Designing a minibinder against a Pseudomonadota CIA30 domain protein

How can a small helical protein grip a surface that mixes greasy side chains, positively charged arginines and exposed backbone? Covering the nonpolar groups is generally favorable, but polar groups that lose their water need new partners. That was the problem posed by this site on an NADH:ubiquinone oxidoreductase intermediate-associated protein 30 (CIA30) domain-containing protein from Pseudomonadota. All structures and binding effects described here are computed predictions, not experimental findings.

Target sequence: MWTKALILTATQTLLLGGVMATAEPFETFETAPETRWSYVADTVMGGVSTGNVQFIREGQTTFARLEGTVSTENNGGFIQFRRALPDAADADAQGLRLRVRGNGQTYFVHLRTTGTRLPWQYYQARFETSGEWREIRIPFAAFERSGRLLRKTVRSEALTSVGIVAYGRDHSAQVDVSEIAFY

Starting binder, 66 residues: QSFSEKLEELIELLEQMVNYLSRVINAMENSSPDDPQAKALKEMFSLEELKAMKEELKEKIEDLKQ

The binder's three helices faced two main stretches of the target. One ran from a strand at S38 through a short helix containing V44 and M45. The other was a loop made of R117, L118, P119 and W120, with R82 and R112 on strands nearby.

1. The first replacement was L50Y, in binder helix 3, where the leucine only grazed target R117, L118 and P119. Against the starting design, it was predicted to make a far poorer binder. The variant had no reliable modelled pose, so its contacts could not be read. The larger tyrosine may not have fitted beside the loop.

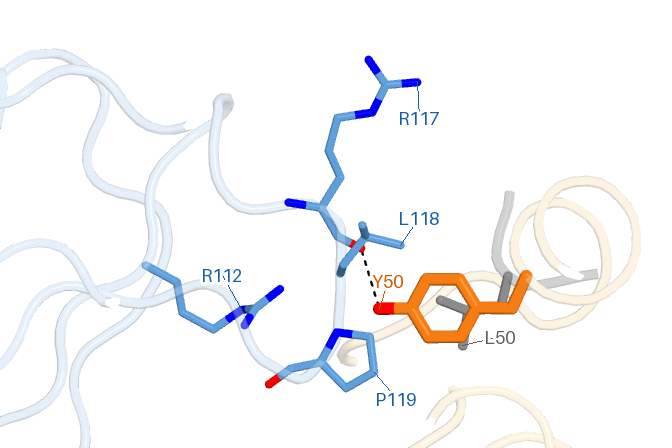
L50Y near target R112, R117, L118 and P119, with the old side chain gray, the new one orange and target residues blue. Only one of the repeated predictions is pictured each time, with dashes for its possible hydrogen bonds; the text follows the consensus of the predictions, so the two can differ.

2. In M44R+E49K, the binder's methionine in helix 2 had rested against target R82 and R112, and its glutamate in helix 3 had formed a salt bridge with target R117. The variant showed a large loss in predicted affinity relative to the starting design. No dependable pose emerged. Both replacements brought positive charge toward arginines, so repulsion is a likely cause, though their separate effects are unknown.

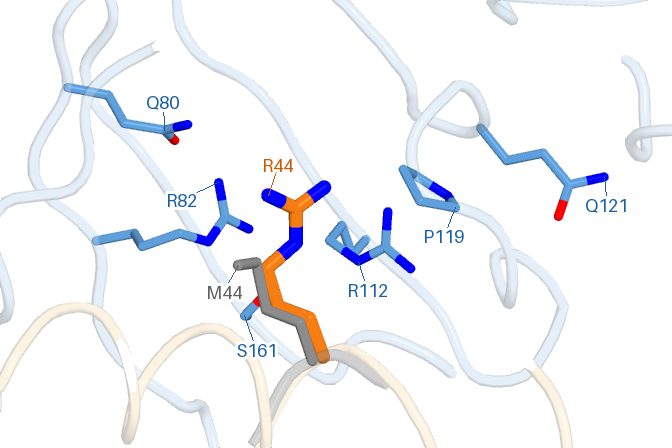
M44R, laid onto the earlier design's pose, near target R82 and R112.

3. L41V shortened a helix 2 side chain that lay against target V44. The modelled interaction lost strength against the starting design. Valine still touched V44, and binder Q37 gained a hydrogen bond to target T43, but binder M44 lost target R112. The shorter, branched side chain, also less comfortable in a helix, may have shifted the neighboring packing.

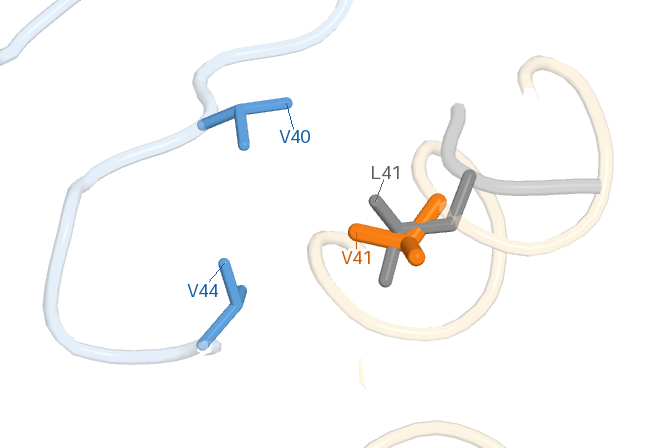
L41V beside target V40 and V44.

4. R23Y+F45W changed a helix 1 arginine that covered target M45 and G46, and a loop phenylalanine that touched target R112, R117, L118 and P119. Predicted binding trailed that of the starting design by a wide margin. Tyrosine kept the arginine's partners, but tryptophan lost R117, and binder Y20 lost target P119. The larger ring at 45 may have fitted badly, although the tyrosine could also have contributed.

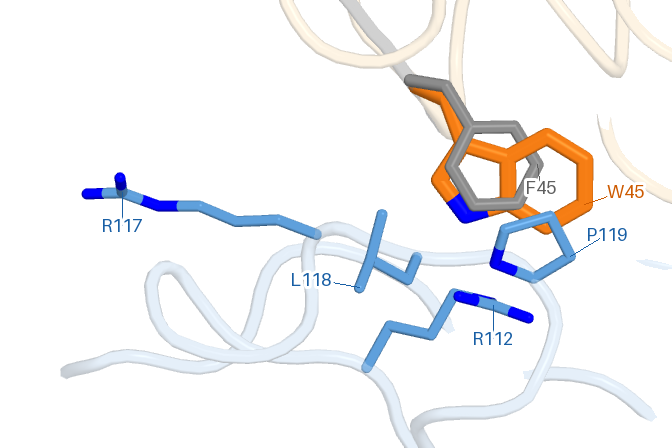
F45W among target R112, R117, L118 and P119.

5. Y20W enlarged a helix 1 aromatic that sat against target M45, P119 and W120. It was predicted to give a better binder than the starting design, and became the best design so far. Of those partners the tryptophan kept only M45, while binder Q16 now touched and hydrogen-bonded to target N75. The indole may have settled the helix in a position that favored this polar contact.

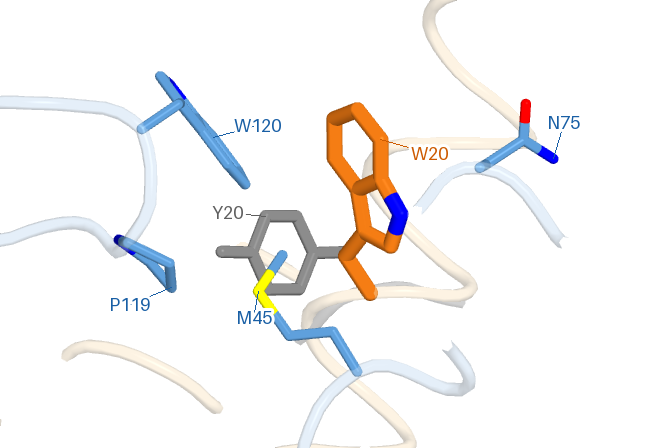
Y20W with target M45, N75, P119 and W120.

6. M17R replaced a helix 1 methionine that leaned on target W120. The variant gained predicted affinity over the best design so far, and R17 was carried forward with W20. Arginine touched the same tryptophan, so the contacts alone do not explain the gain. A cation–π interaction is plausible, since arginine's flat, charged tip can lie on an indole ring.

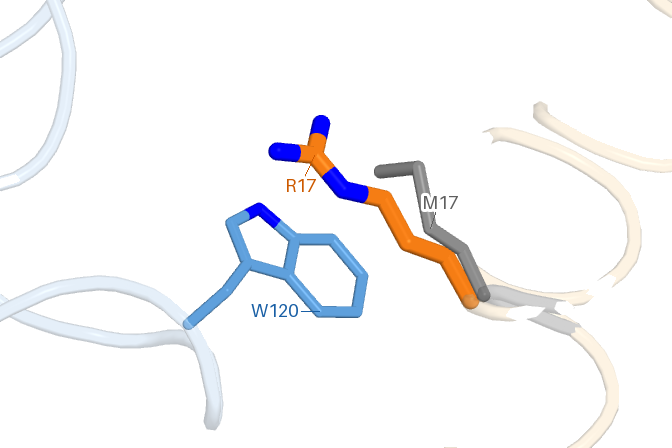
M17R beside target W120.

7. L41N+E49D altered the binder leucine on target V44 and the glutamate paired with target R117. The computed interaction was much weaker than that of the best design so far. Aspartate kept the salt bridge, but asparagine made no lasting contact, and binder Q37 lost its hydrogen bond to the backbone of target A41. New contacts from binder W20 to target P119 and binder R23 to target V44 did not compensate. Losing nonpolar cover at 41 seemed the likelier cause, though this pair could not establish it.

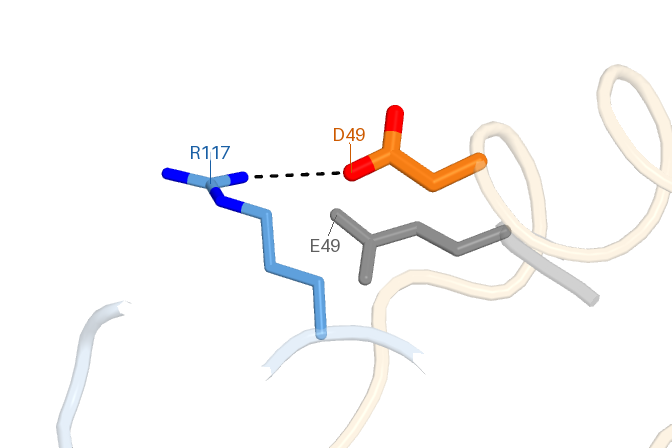
E49D facing target R117.

8. R23H+V24M changed neighbors in helix 1: the arginine on target M45 and G46, and a valine that scarcely reached target V44, M45 and P119. Predicted binding surpassed that of the best design so far, and both replacements were kept. Histidine retained the arginine's partners, while methionine packed against M45 and P119, and its backbone hydrogen-bonded to that of V44. Binder W20 gained a hydrogen bond to the target N75 backbone and binder L50 reached P119, although binder M44 lost target R112. Methionine probably filled space that valine left empty, but neither replacement was tested alone.

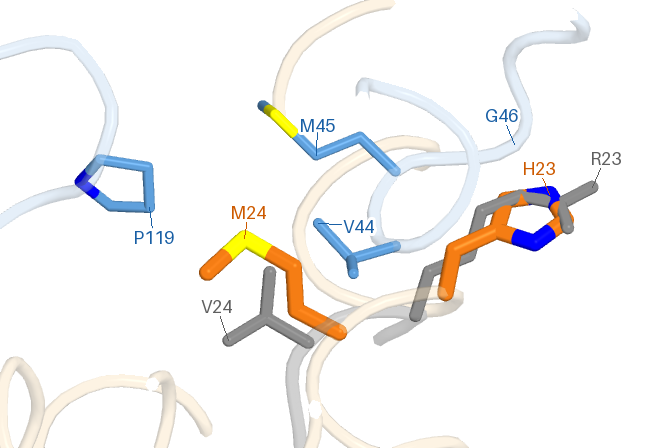
R23H+V24M with target V44, M45, G46 and P119.

9. A40V enlarged a helix 2 alanine that just brushed target S38 and V40. It was predicted to leave binding about level with the best design so far, and was not kept. Valine packed against both residues. Perhaps this extra contact was too peripheral to matter, or was offset by valine's lower preference for helices.

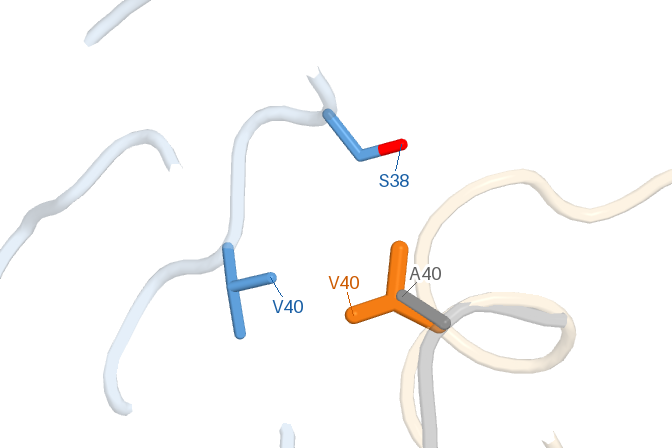
A40V beside target S38 and V40.

10. E49D, now alone, shortened the binder's acidic partner for target R117. Predicted affinity was on a par with the best design so far, which kept its glutamate. The salt bridge survived, suggesting that the flexible arginine could meet either acid. This also pointed toward L41N as the main problem in variant 7, although the binder had changed in between.

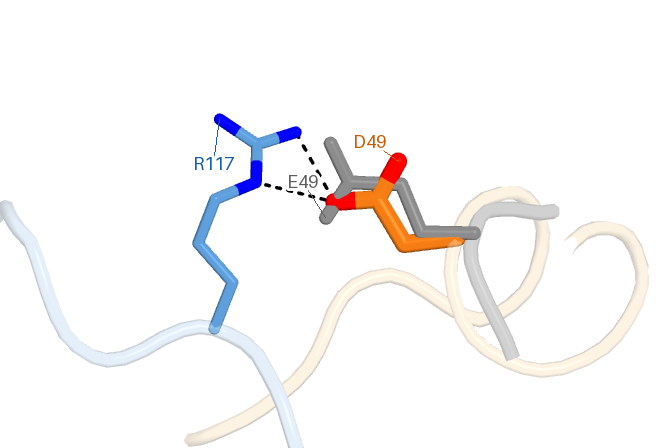
E49D and target R117.

11. M53V replaced a helix 3 methionine that by now touched both target L118 and W120. The modelled interaction kept roughly the strength of the best design so far, and methionine stayed. Valine reached both partners, and binder E49 added packing against target R117. A smaller nonpolar side chain apparently sufficed here.

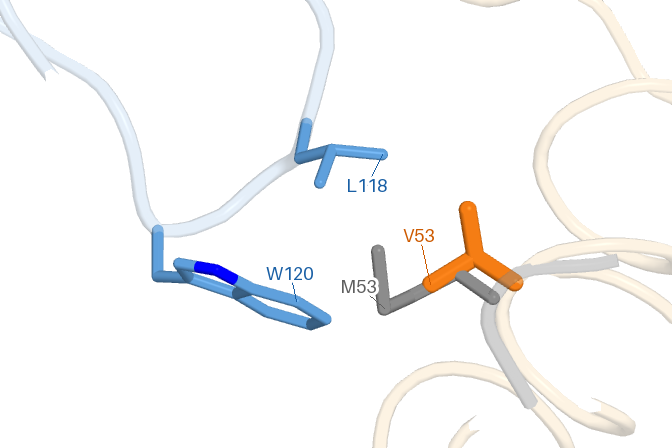
M53V against target L118 and W120.

12. R17F+F45D exchanged the binder arginine on target W120 and the phenylalanine nestled among target R112, R117, L118 and P119. Predicted binding fell far behind that of the best design so far. The variant could not be placed with confidence. Although aspartate might seem suited to nearby arginines, it could not replace a ring's packing on leucine and proline. That is a plausible cause, but the loss of R17 may also have mattered.

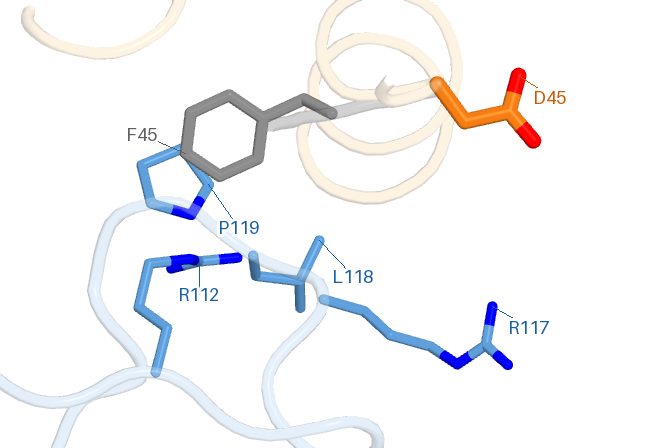
F45D, laid onto the earlier design's pose, near target R112, R117, L118 and P119.

13. R17A trimmed the binder arginine lying on target W120 to a methyl group. It was predicted to make a poorer binder than the best design so far. Alanine still touched W120, but presumably covered less of it. Since arginine had also outdone methionine, both reach and charge may have helped.

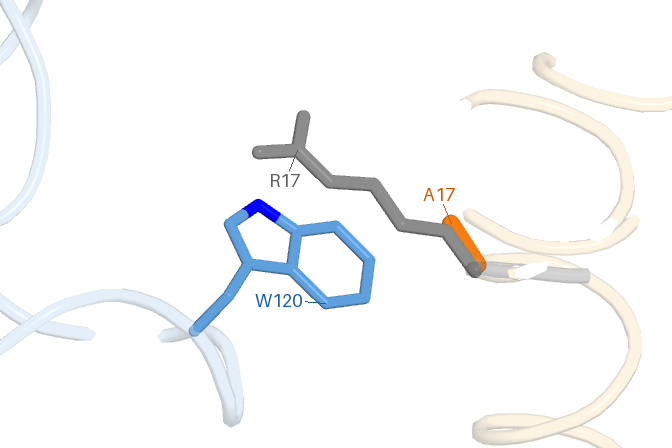
R17A beside target W120.

14. E56M replaced a helix 3 glutamate that had no persistent contact with the target. Predicted affinity stayed close to that of the best design so far, and the replacement was dropped. Methionine found no partner either, probably because the position lay outside the interface.

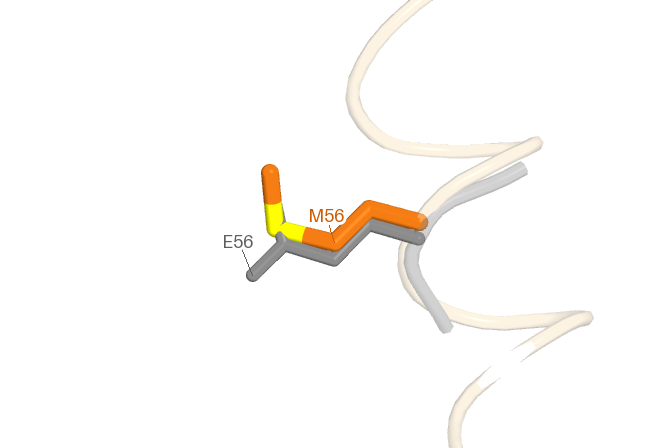
E56M, with no target residue close enough to be drawn.

15. R17I+Q37N changed the binder arginine on target W120 and a helix 2 glutamine that packed against target V40 and V44 while hydrogen-bonding to the A41 backbone. The computed interaction lost a great deal of strength against the best design so far. Isoleucine still touched W120, and asparagine kept the hydrogen bond and V44, but lost V40. Binder L57 also lost its contact with W120. Shorter side chains may have loosened both patches, in proportions that cannot be separated.

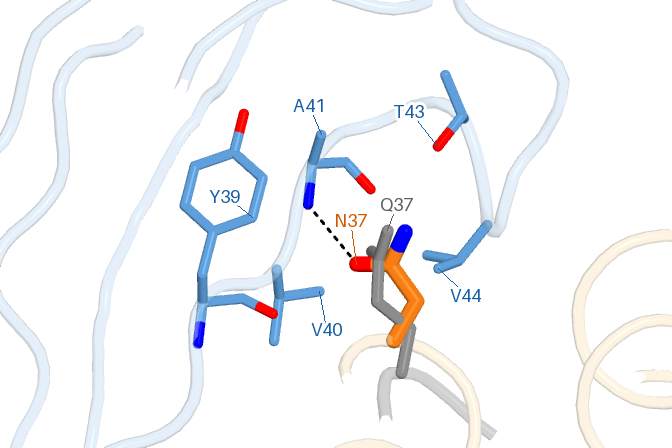
Q37N near target V40, A41 and V44.

16. L21F+Q37A replaced a helix 1 leucine on target P119 and W120, along with the same glutamine on target V40, A41 and V44. Predicted binding lagged far behind that of the best design so far. Alanine kept only V40 and lost the hydrogen bond. Phenylalanine retained both partners, but binder L50 lost P119, and binder M53 and L57 lost W120. The ring may have pushed helix 3 off the loop while alanine weakened the hold of helix 2, though neither effect was isolated.

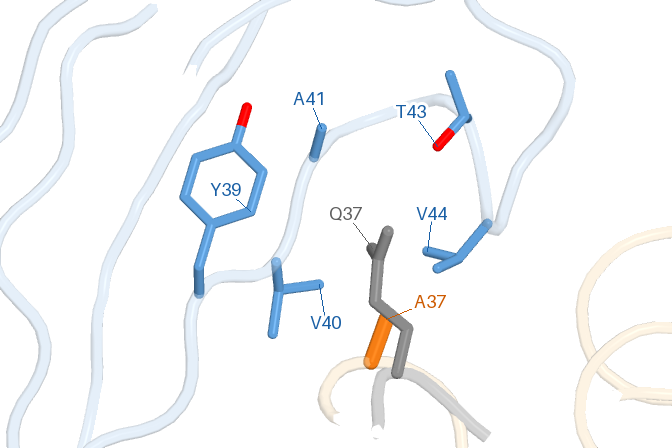
Q37A near target V40, A41 and V44.

The best design overall was variant 8, carrying M17R+Y20W+R23H+V24M. It was predicted to bind far better than the starting design, with a confidently modelled interface.

Final sequence: QSFSEKLEELIELLEQRVNWLSHMINAMENSSPDDPQAKALKEMFSLEELKAMKEELKEKIEDLKQ

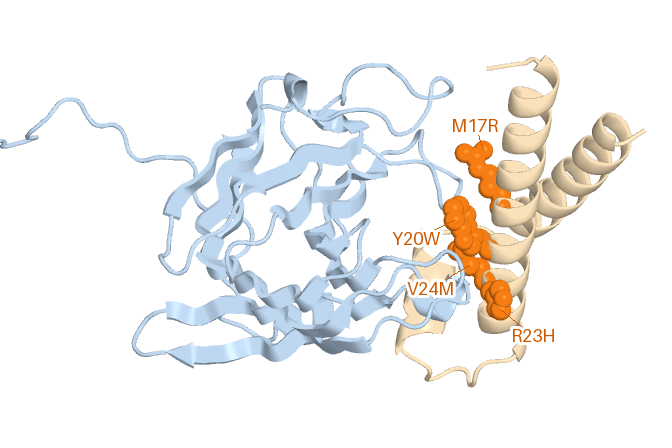
The final complex, with the target pale blue, the binder pale orange and side chains that differ from the start as orange spheres.

For this target, the predictions favor close nonpolar packing around V44, M45 and the L118–W120 loop, supported by a few polar contacts. In binder helix 1, they favor arginine at 17 against target W120, and tryptophan at 20, which in the final model touched target M45 and W120 and joined binder Q16 in hydrogen-bonding to target N75. Histidine at 23 and methionine at 24 were favored as a pair over target M45.

Elsewhere on the binder, the predictions favor leucine at 41 and an acid of either length at 49, facing target R117. They also support keeping L21, Q37 with its bond to the target backbone, M44 and F45, although these were changed only in pairs. Position 53 accepted methionine or valine, and changes at 40 and 56 offered no clear gain. The models argue against tyrosine at 50 and short side chains at 17 or 41, and more tentatively against larger rings at 21 or 45, an acid at 45, and positive charge facing the target's arginines.